# Side-chain substitutions in a minibinder against an AraC family regulator

The starting design was a 63-residue minibinder with two helices joined by a loop. Its target was an AraC family transcriptional regulator from Verrucomicrobiota, possibly a single domain of that protein.

Target: MRQQIESIAIKHMVCPRCVTSVESIAARLGLQVESVSLGEVKLGQPLAEAELRSFAEALESRGFEILVSKDRRLINRIKSLILERIHYADISSPLKLSAYLAESLNHDYSYLSKVFSSVEAVTVERYSMLQRIERGKELLSYGELNITEIAELLDFSSAAHFSAQFKRETGMSPSQFKKSDRPARRSLDSI

Starting design: SEKERAALEYIRRFLRMRAEFRRVMRNPGKYSEEDREYARRQLRKKTRRFFRKLRRMLRRIAQ

The two are predicted to dock like this:
């Protein structure tokens, strides 16, 4: 059962003749391609590693370049650094997110931001905010930290800033969330 | 005791973190004023958190 369409971004495929050339390459290699359009190849299933290597080599011989593997690896490193920063906040860098990523990955942040948003359809900052809110939910459920402590741990500028962003993303304040998620805590306290 | 060792390790980790923040704050040749100001604000917040948590840990040791 086929459930997912995979998309490969192709650099320099900017004209109809380029599309025809890429279609011809895919056909010669026996790849099951659903469509080819300017800058993009859609596949009925992910390519095996050997197929991807052959496709990349053939594309490069014609002056095209797959953006997927290198950009995806960079995206994964960006995501990993963001998640580590969020989950291990007691060892977090003294740098704000943009400078932290630039230093850790040895790339200008404008480049990282551009690559990330072109692939993920959200900005690095948006992704980070969403992940910080998800961590906030988890920390509220644990009940060990108050809202001010959570805001500080997650690098929000204030408890008010955290609460505003939390409400924007979840539809309720952190206090409302904590009340709606809390089990019968008083029965535990009475024991 | 285990609680005493945990408190000492927490202190050691805080001091290492503080050293990293000071490295950024004291290097205008590599870090912008905005970056250094961010580090100063963050260190202030983390120092408050450190003392609150340390105080809680010390109270548990005294019990």
């Amino acid at each position: 059962m086929r459930q997912q369409i995979e998309s490969i971004a192709i650099k320099h495929m900017v004209c109809p003749r380029c599309v025809t050339s890429v279609e011809s390459i895919a056909a010669r290699l026996g790849l099951q391609v659903e469509s080819v359009s300017l800058g993009e190849v859609k596949l009925g299933q992910p390519l095996a590693e050997a197929e991807l290597r052959s496709f990349a080599e053939a594309l490069e011989s014609r002056g095209f370049e797959i953006l997927v593997s290198k950009d995806r690896r960079l995206i994964n490193r960006i995501k990993s650094l963001i998640l580590e920063r969020i989950h291990y906040a007691d060892i977090s860098s003294p740098l704000k997110l943009s400078a932290y990523l630039a230093e850790s990955l040895n790339h200008d942040y404008s480049y990282l931001s551009k690559v990330f948003s072109s692939v993920e359809a959200v900005t690095v900052e948006r992704y980070s905010m969403l992940q910080r809110i998800e961590r906030g939910k988890e920390l509220l459920s644990y009940g060990e930290l108050n809202i001010t402590e959570i805001a500080e741990l997650l690098d929000f500028s204030s408890a008010a800033h955290f609460s505003a962003q939390f409400k924007r993303e979840t539809g309720m304040s952190p206090s409302q969330f904590k009340k709606s998620d809390r089990p019968a805590r008083r029965s535990l306290d009475s024991i | 005791s285990e609680k005493e060792r945990a408190a000492l390790e927490y202190i050691r980790r805080f001091l290492r973190m503080r050293a990293e923040f000071r490295r950024v704050m004291r290097n205008p040749g590599k870090y912008s004023e905005e970056d250094r100001e961010y580090a100063r604000r963050q260190l202030r917040k983390k120092t408050r958190r450190f003392f609150r948590k340390l105080r809680r840990m010390l109270r548990r040791i005294a019990q």

Binder F21, V24, Y31, Y38 and A39 gathered around a target loop containing P94 and L95. Salt bridges joined binder K30 to target E103, E34 to K96, R48 to E152, and both R52 and R56 to E149.

All structures and effects on binding are computed estimates, not measurements. Each variant was compared with the template, the best design up to then. Residues numbered up to 63 belong to the binder, and higher numbers to the target.

## Variant 1: E20Y + K46R + R52Y + R56L

E20 had grazed target P94, K46 had brushed A89 and S92, and both arginines had paired with E149. The substitutions were predicted to make the binder less potent than the template. No reliable pose emerged; removing both positive partners of E149 may have contributed.

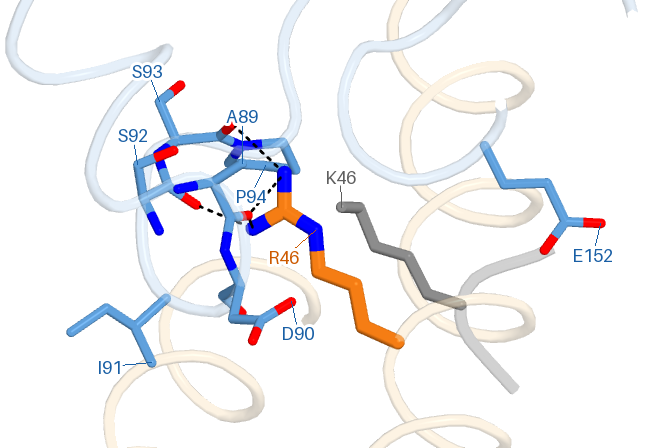
K46R is shown near target A89, S92 and P94, with the old side chain gray, the new one orange and target residues blue. In every panel, a dashed line is a polar contact in that particular model; only those that persist from model to model count as bonds in the text.

## Variant 2: E20R + K46N

Both original residues had lain lightly against the target loop. Predicted binding was on par with the template's. R20 hydrogen-bonded to the backbone of target I91, and N46 just reached S92, so these peripheral positions apparently tolerated other polar residues.

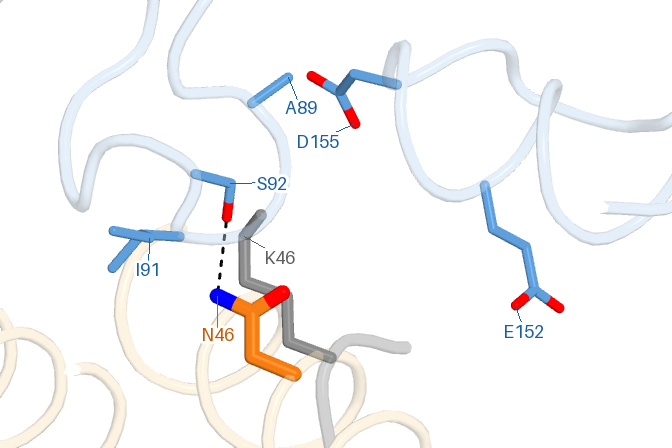
K46N is shown near target A89, I91 and S92.

## Variant 3: E2A + K30R + K53R

Of these residues, only K30 had held a steady contact, with target E103. The variant was classed as neutral for predicted affinity. R30 preserved the charge and the salt bridge while the other two stayed off the interface, which probably explained the tie.

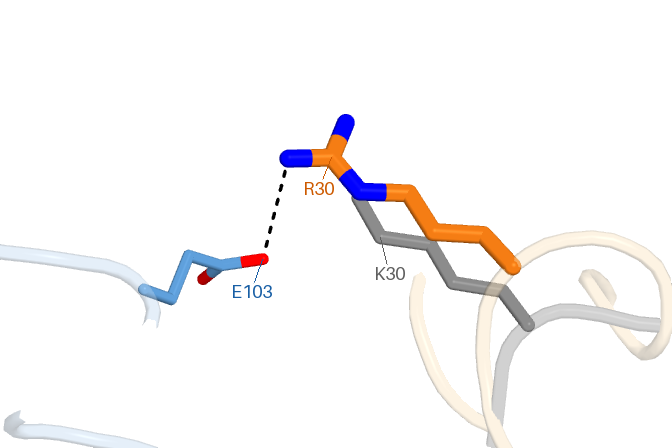
K30R is shown beside target E103.

## Variant 4: K45M + K46T

K45 had rested against target E152, and K46 had skimmed the loop. The modelled interface was plausibly as stable as before. M45 still met E152, while T46 packed against I91 and hydrogen-bonded to S92. Binder Y10 and R13 also reached I91, but the added contacts brought no evident advantage.

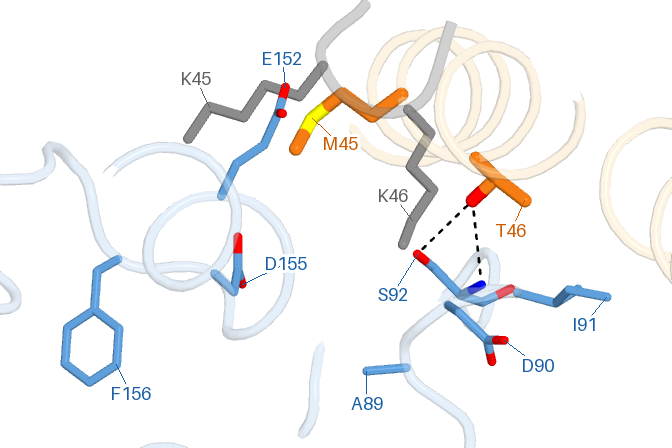
K45M + K46T is shown near target I91, S92 and E152.

## Variant 5: F21Y + K30I + E34R

F21 had covered target S93 and P94, while K30 and E34 had bridged to E103 and K96. Under these substitutions, predicted affinity fell. The pose was uncertain, perhaps because isoleucine could not pair with E103 and arginine would repel K96.

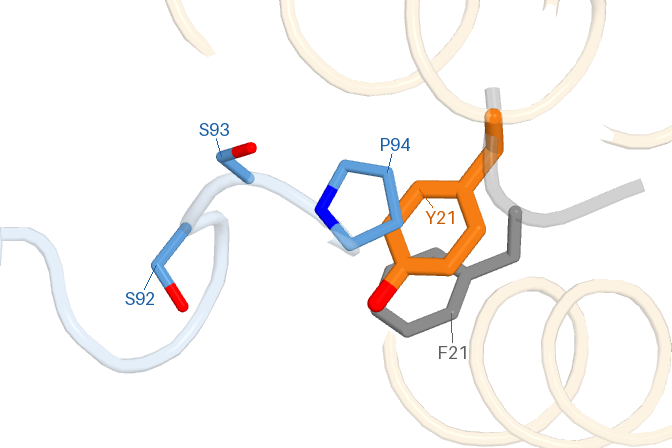
F21Y is shown near target S92, S93 and P94.

## Variant 6: E34I + R49E + R52F

E34 and R52 had paired with target K96 and E149, and R49 had lain at the edge of D90, E152 and L153. Binding was expected to be weaker than the template's. No dependable pose was found. Removing two ion pairs and placing glutamate near acidic residues offered a likely explanation.

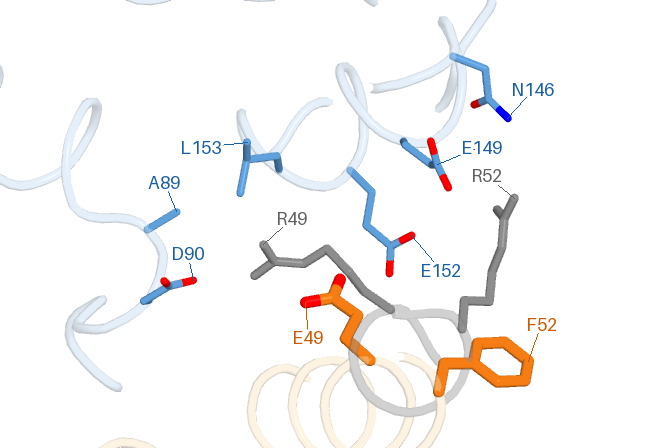
R49E + R52F is shown near target D90, E149 and E152.

## Variant 7: F21Y + Y31Q + K45T

F21 had packed against target S93 and P94, and K45 against E152. Y31 had contacted L95 and hydrogen-bonded to E103. The substitutions were predicted to make the binder more potent, and this variant became the template.

Y21 retained P94, T45 retained E152, and Q31 only grazed A99. The binder shifted: Y10 hydrogen-bonded to target D90 and joined R13 against I91, while the E34–K96 bridge was among the contacts lost. The new seating may have mattered more than any one side chain.

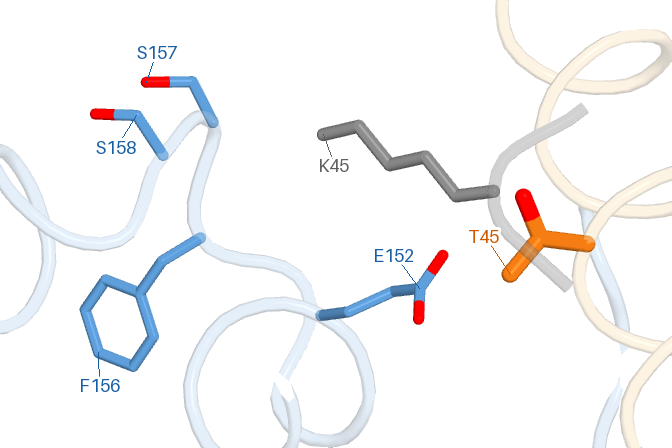
K45T is shown near target E152 and F156.

## Variant 8: Y21F + T45K

Y21 had touched target P94, and T45 had touched E152. Predicted binding after these reversions was better than the template's. The variant was carried forward, leaving Y31Q as the only difference from the start.

F21 reached both P94 and L95, a nonpolar patch that plausibly suited phenylalanine. However, K45 had no steady partner and R48 lost its bridge to E152, so the contacts explained the gain only partly.

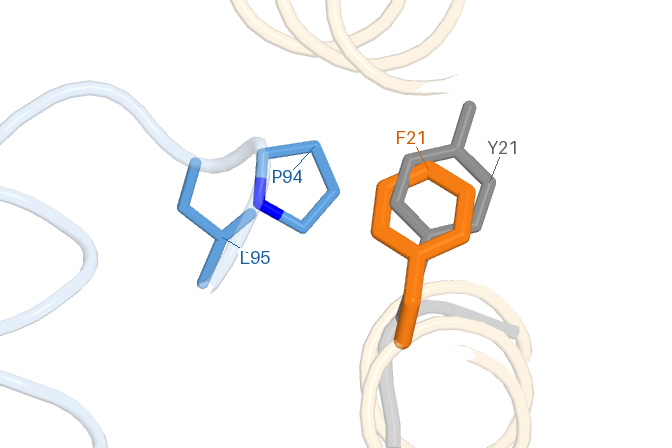
Y21F is shown beside target P94 and L95.

## Variant 9: Y10L + M17L + Q42K + K46L

Y10 had engaged target D90 and I91, M17 had spanned I91, S92 and P94, and Q42 had met P94. K46 now hydrogen-bonded to S92 and the backbone of A89. The variant was classed as strongly reducing predicted affinity.

The pose moved, the three leucines made little or no contact, and K42 approached the like-charged target R85 despite bonding to the S93 backbone. A loosened hold on the loop was the probable cause.

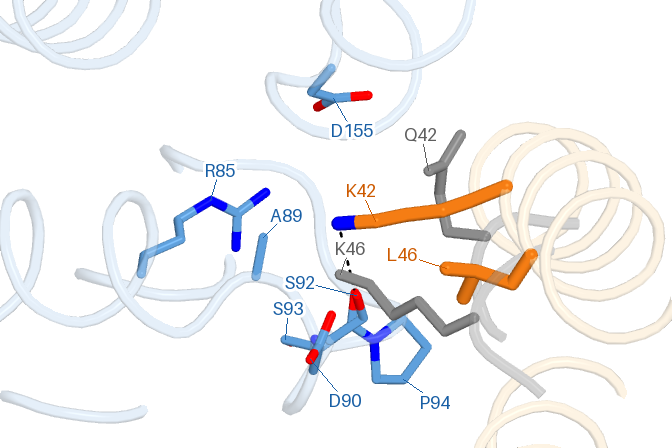
Q42K + K46L is shown near target R85, S92 and S93.

## Variant 10: R16E + Q31Y + L43F + I61L

R16 and I61 had lacked steady contacts, Q31 had grazed target A99, and L43 had packed against P94. The modelled interface was plausibly more stable, and all four substitutions entered the template.

Y31 again lay against L95 and hydrogen-bonded to E103, and binder E20 engaged S93 and P94. F43 only skimmed P94, while E16 and L61 had no steady partners. Tyrosine's ring and hydroxyl may have helped, but Variant 7 had improved while losing them, so the credit remained uncertain.

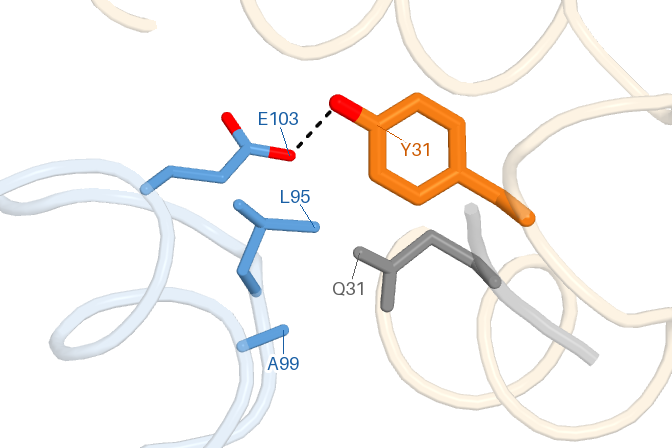
Q31Y is shown near target L95, A99 and E103.

## Variant 11: M17K + Y31R + Q42Y + M57V

M17 had packed against target I91 and P94, Y31 against L95 and E103, and Q42 against P94 while bonding to D155. M57 had brushed S190. Under these substitutions, predicted affinity dropped sharply. No reliable pose remained, possibly because two charges had been introduced beside nonpolar loop residues.

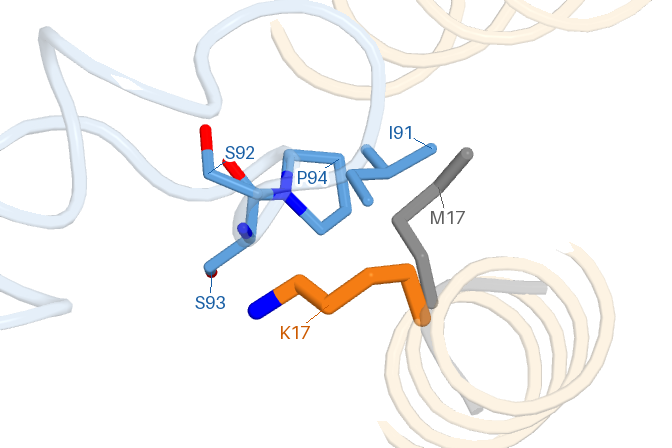
M17K is shown near target I91 and P94, with the variant laid onto the template's pose.

## Variant 12: M17K + R60Q

M17 had lain across target I91 and P94, whereas R60 had only skimmed S190. Binding was expected to be far weaker than the template's. K17 contacted I91 and S92 but not P94, Q60 had no steady partner, and binder K46 lost its bond to the S92 backbone. A charge in this nonpolar setting was the likelier culprit, although M17K was never tested alone.

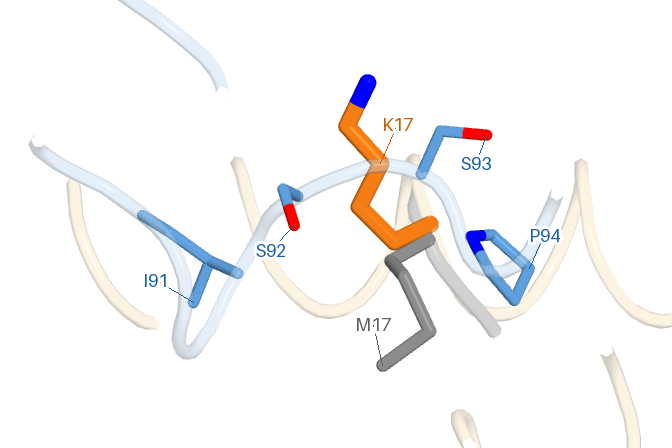
M17K is shown near target I91, S92 and P94.

## Variant 13: Y10I + K30H + A39I + R49M

Y10 had hydrogen-bonded to target D90, and K30 had paired with E103. A39 had touched P94, and R49 had lain against D90 and L153. The substitutions were predicted to make the binder less potent.

I39 and M49 gained neighbors, but I10 kept only I91, and H30 replaced a salt bridge with a hydrogen bond. The extra packing apparently did not repay the weakened polar interactions.

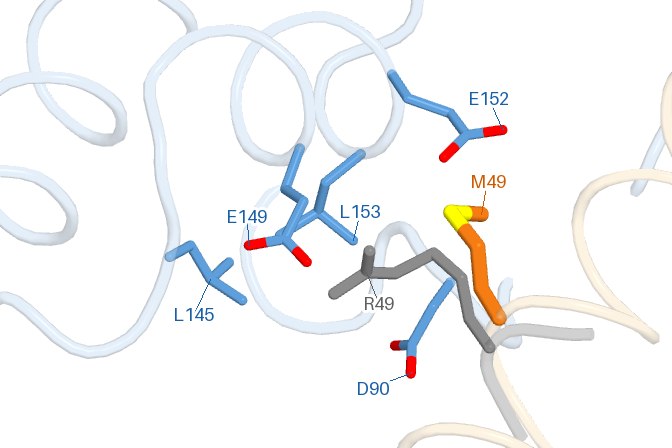
R49M is shown near target D90, E152 and L153.

## Variant 14: Y10L + E34W + Y38E + R49I

Y10 and R49 had both met target D90, and E34 had paired with K96. Y38 had packed against L95 and K96 and bonded to D155. Predicted binding was worse than the template's.

L10 lost D90, W34 found no steady partner, and E38 put a negative charge beside D155. These changes probably outweighed I49's added contact with E152 and new salt bridges from binder R52 and K53.

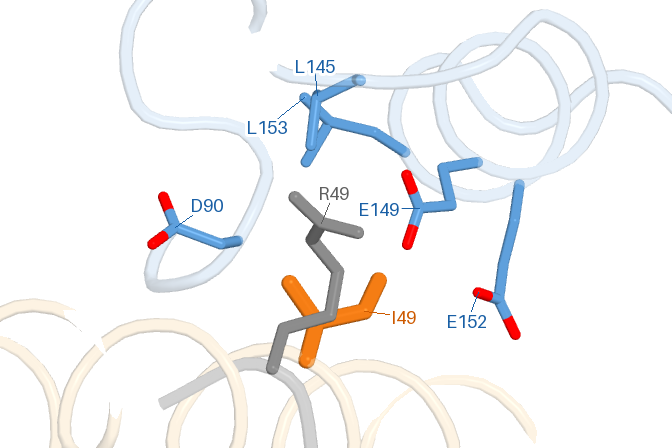
R49I is shown near target D90, E152 and L153.

## Variant 15: F14V + K30N + K46Y + R60Y

F14 and R60 had grazed target I91 and S190, K30 had paired with E103, and K46 had hydrogen-bonded to A89 and S92. The variant was classed as greatly reducing predicted affinity. Its pose could not be established. A bulky ring may have fitted poorly at position 46, compounding the loss of K30's charge.

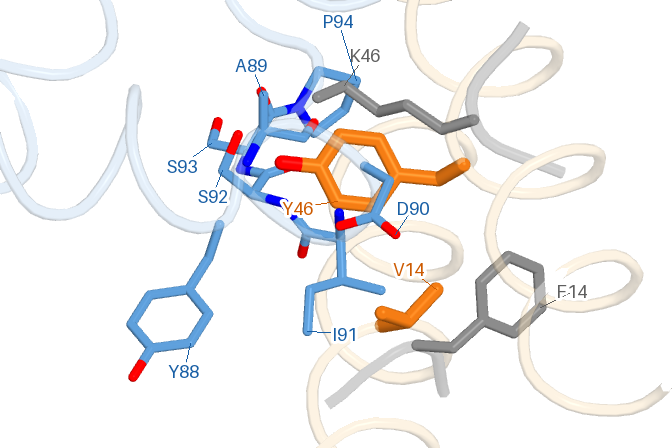
F14V + K46Y is shown near target A89, I91 and S92, with the variant laid onto the template's pose.

## Variant 16: R13N + E20P + A39L + R60K

R13 had bridged to target E84 and packed against Y88 and I91. E20 had engaged S93 and P94, A39 had touched P94, and R60 had brushed S190. The interface was plausibly far less stable, and the prediction yielded no dependable pose. Proline may have distorted the first helix, while asparagine lacked arginine's reach and charge.

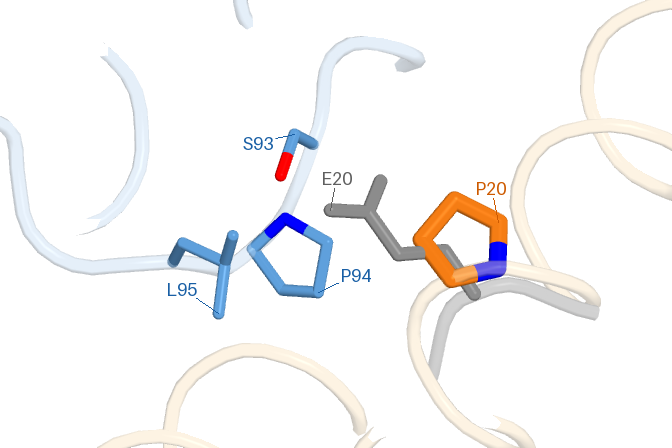
E20P is shown near target S93, P94 and L95.

## The final design and the target's preferences

Variant 10 was the best overall, with a confidently modelled interface and far better predicted binding than the start. After the reversions, it differed only by R16E + L43F + I61L. None of these made substantial target contact, so their influence may have been indirect.

Final design: SEKERAALEYIRRFLEMRAEFRRVMRNPGKYSEEDREYARRQFRKKTRRFFRKLRRMLRRLAQ

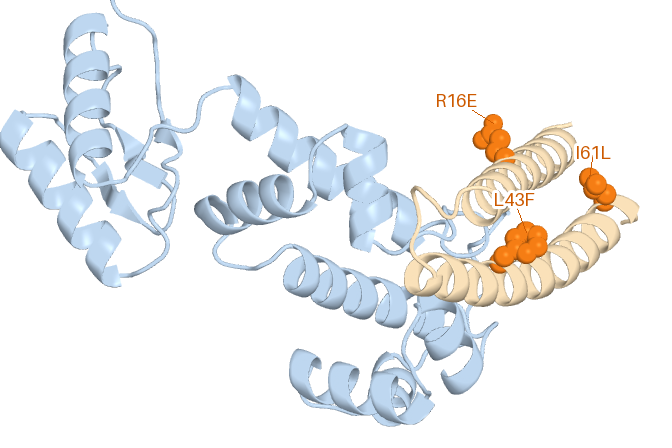
The final complex is shown with the target pale blue, the binder pale orange and side chains differing from the start as orange spheres.

The predictions favored a close fit around the target loop from Y88 to K96. Nonpolar binder M17, V24 and A39 covered I91, P94 and L95. Tyrosines at 10, 31 and 38 combined packing with hydrogen bonds to D90, E103 and D155, although position 31 also tolerated glutamine. Q42 bonded to D155, and K46 to the loop itself; on the starting design, asparagine and threonine had also been tolerated at 46.

Around this core, the predictions favored complementary charges: basic binder residues at 13, 30, 45, 48, 49 and 53 facing acidic target groups, and acidic ones at 34 and 35 facing K96. They disfavored variants with lysine at 17, aliphatic residues at 10, leucine or tyrosine at 46, proline in the first helix, or new like-charge pairs. Because substitutions were always tested in combination, each of these preferences remained an inference.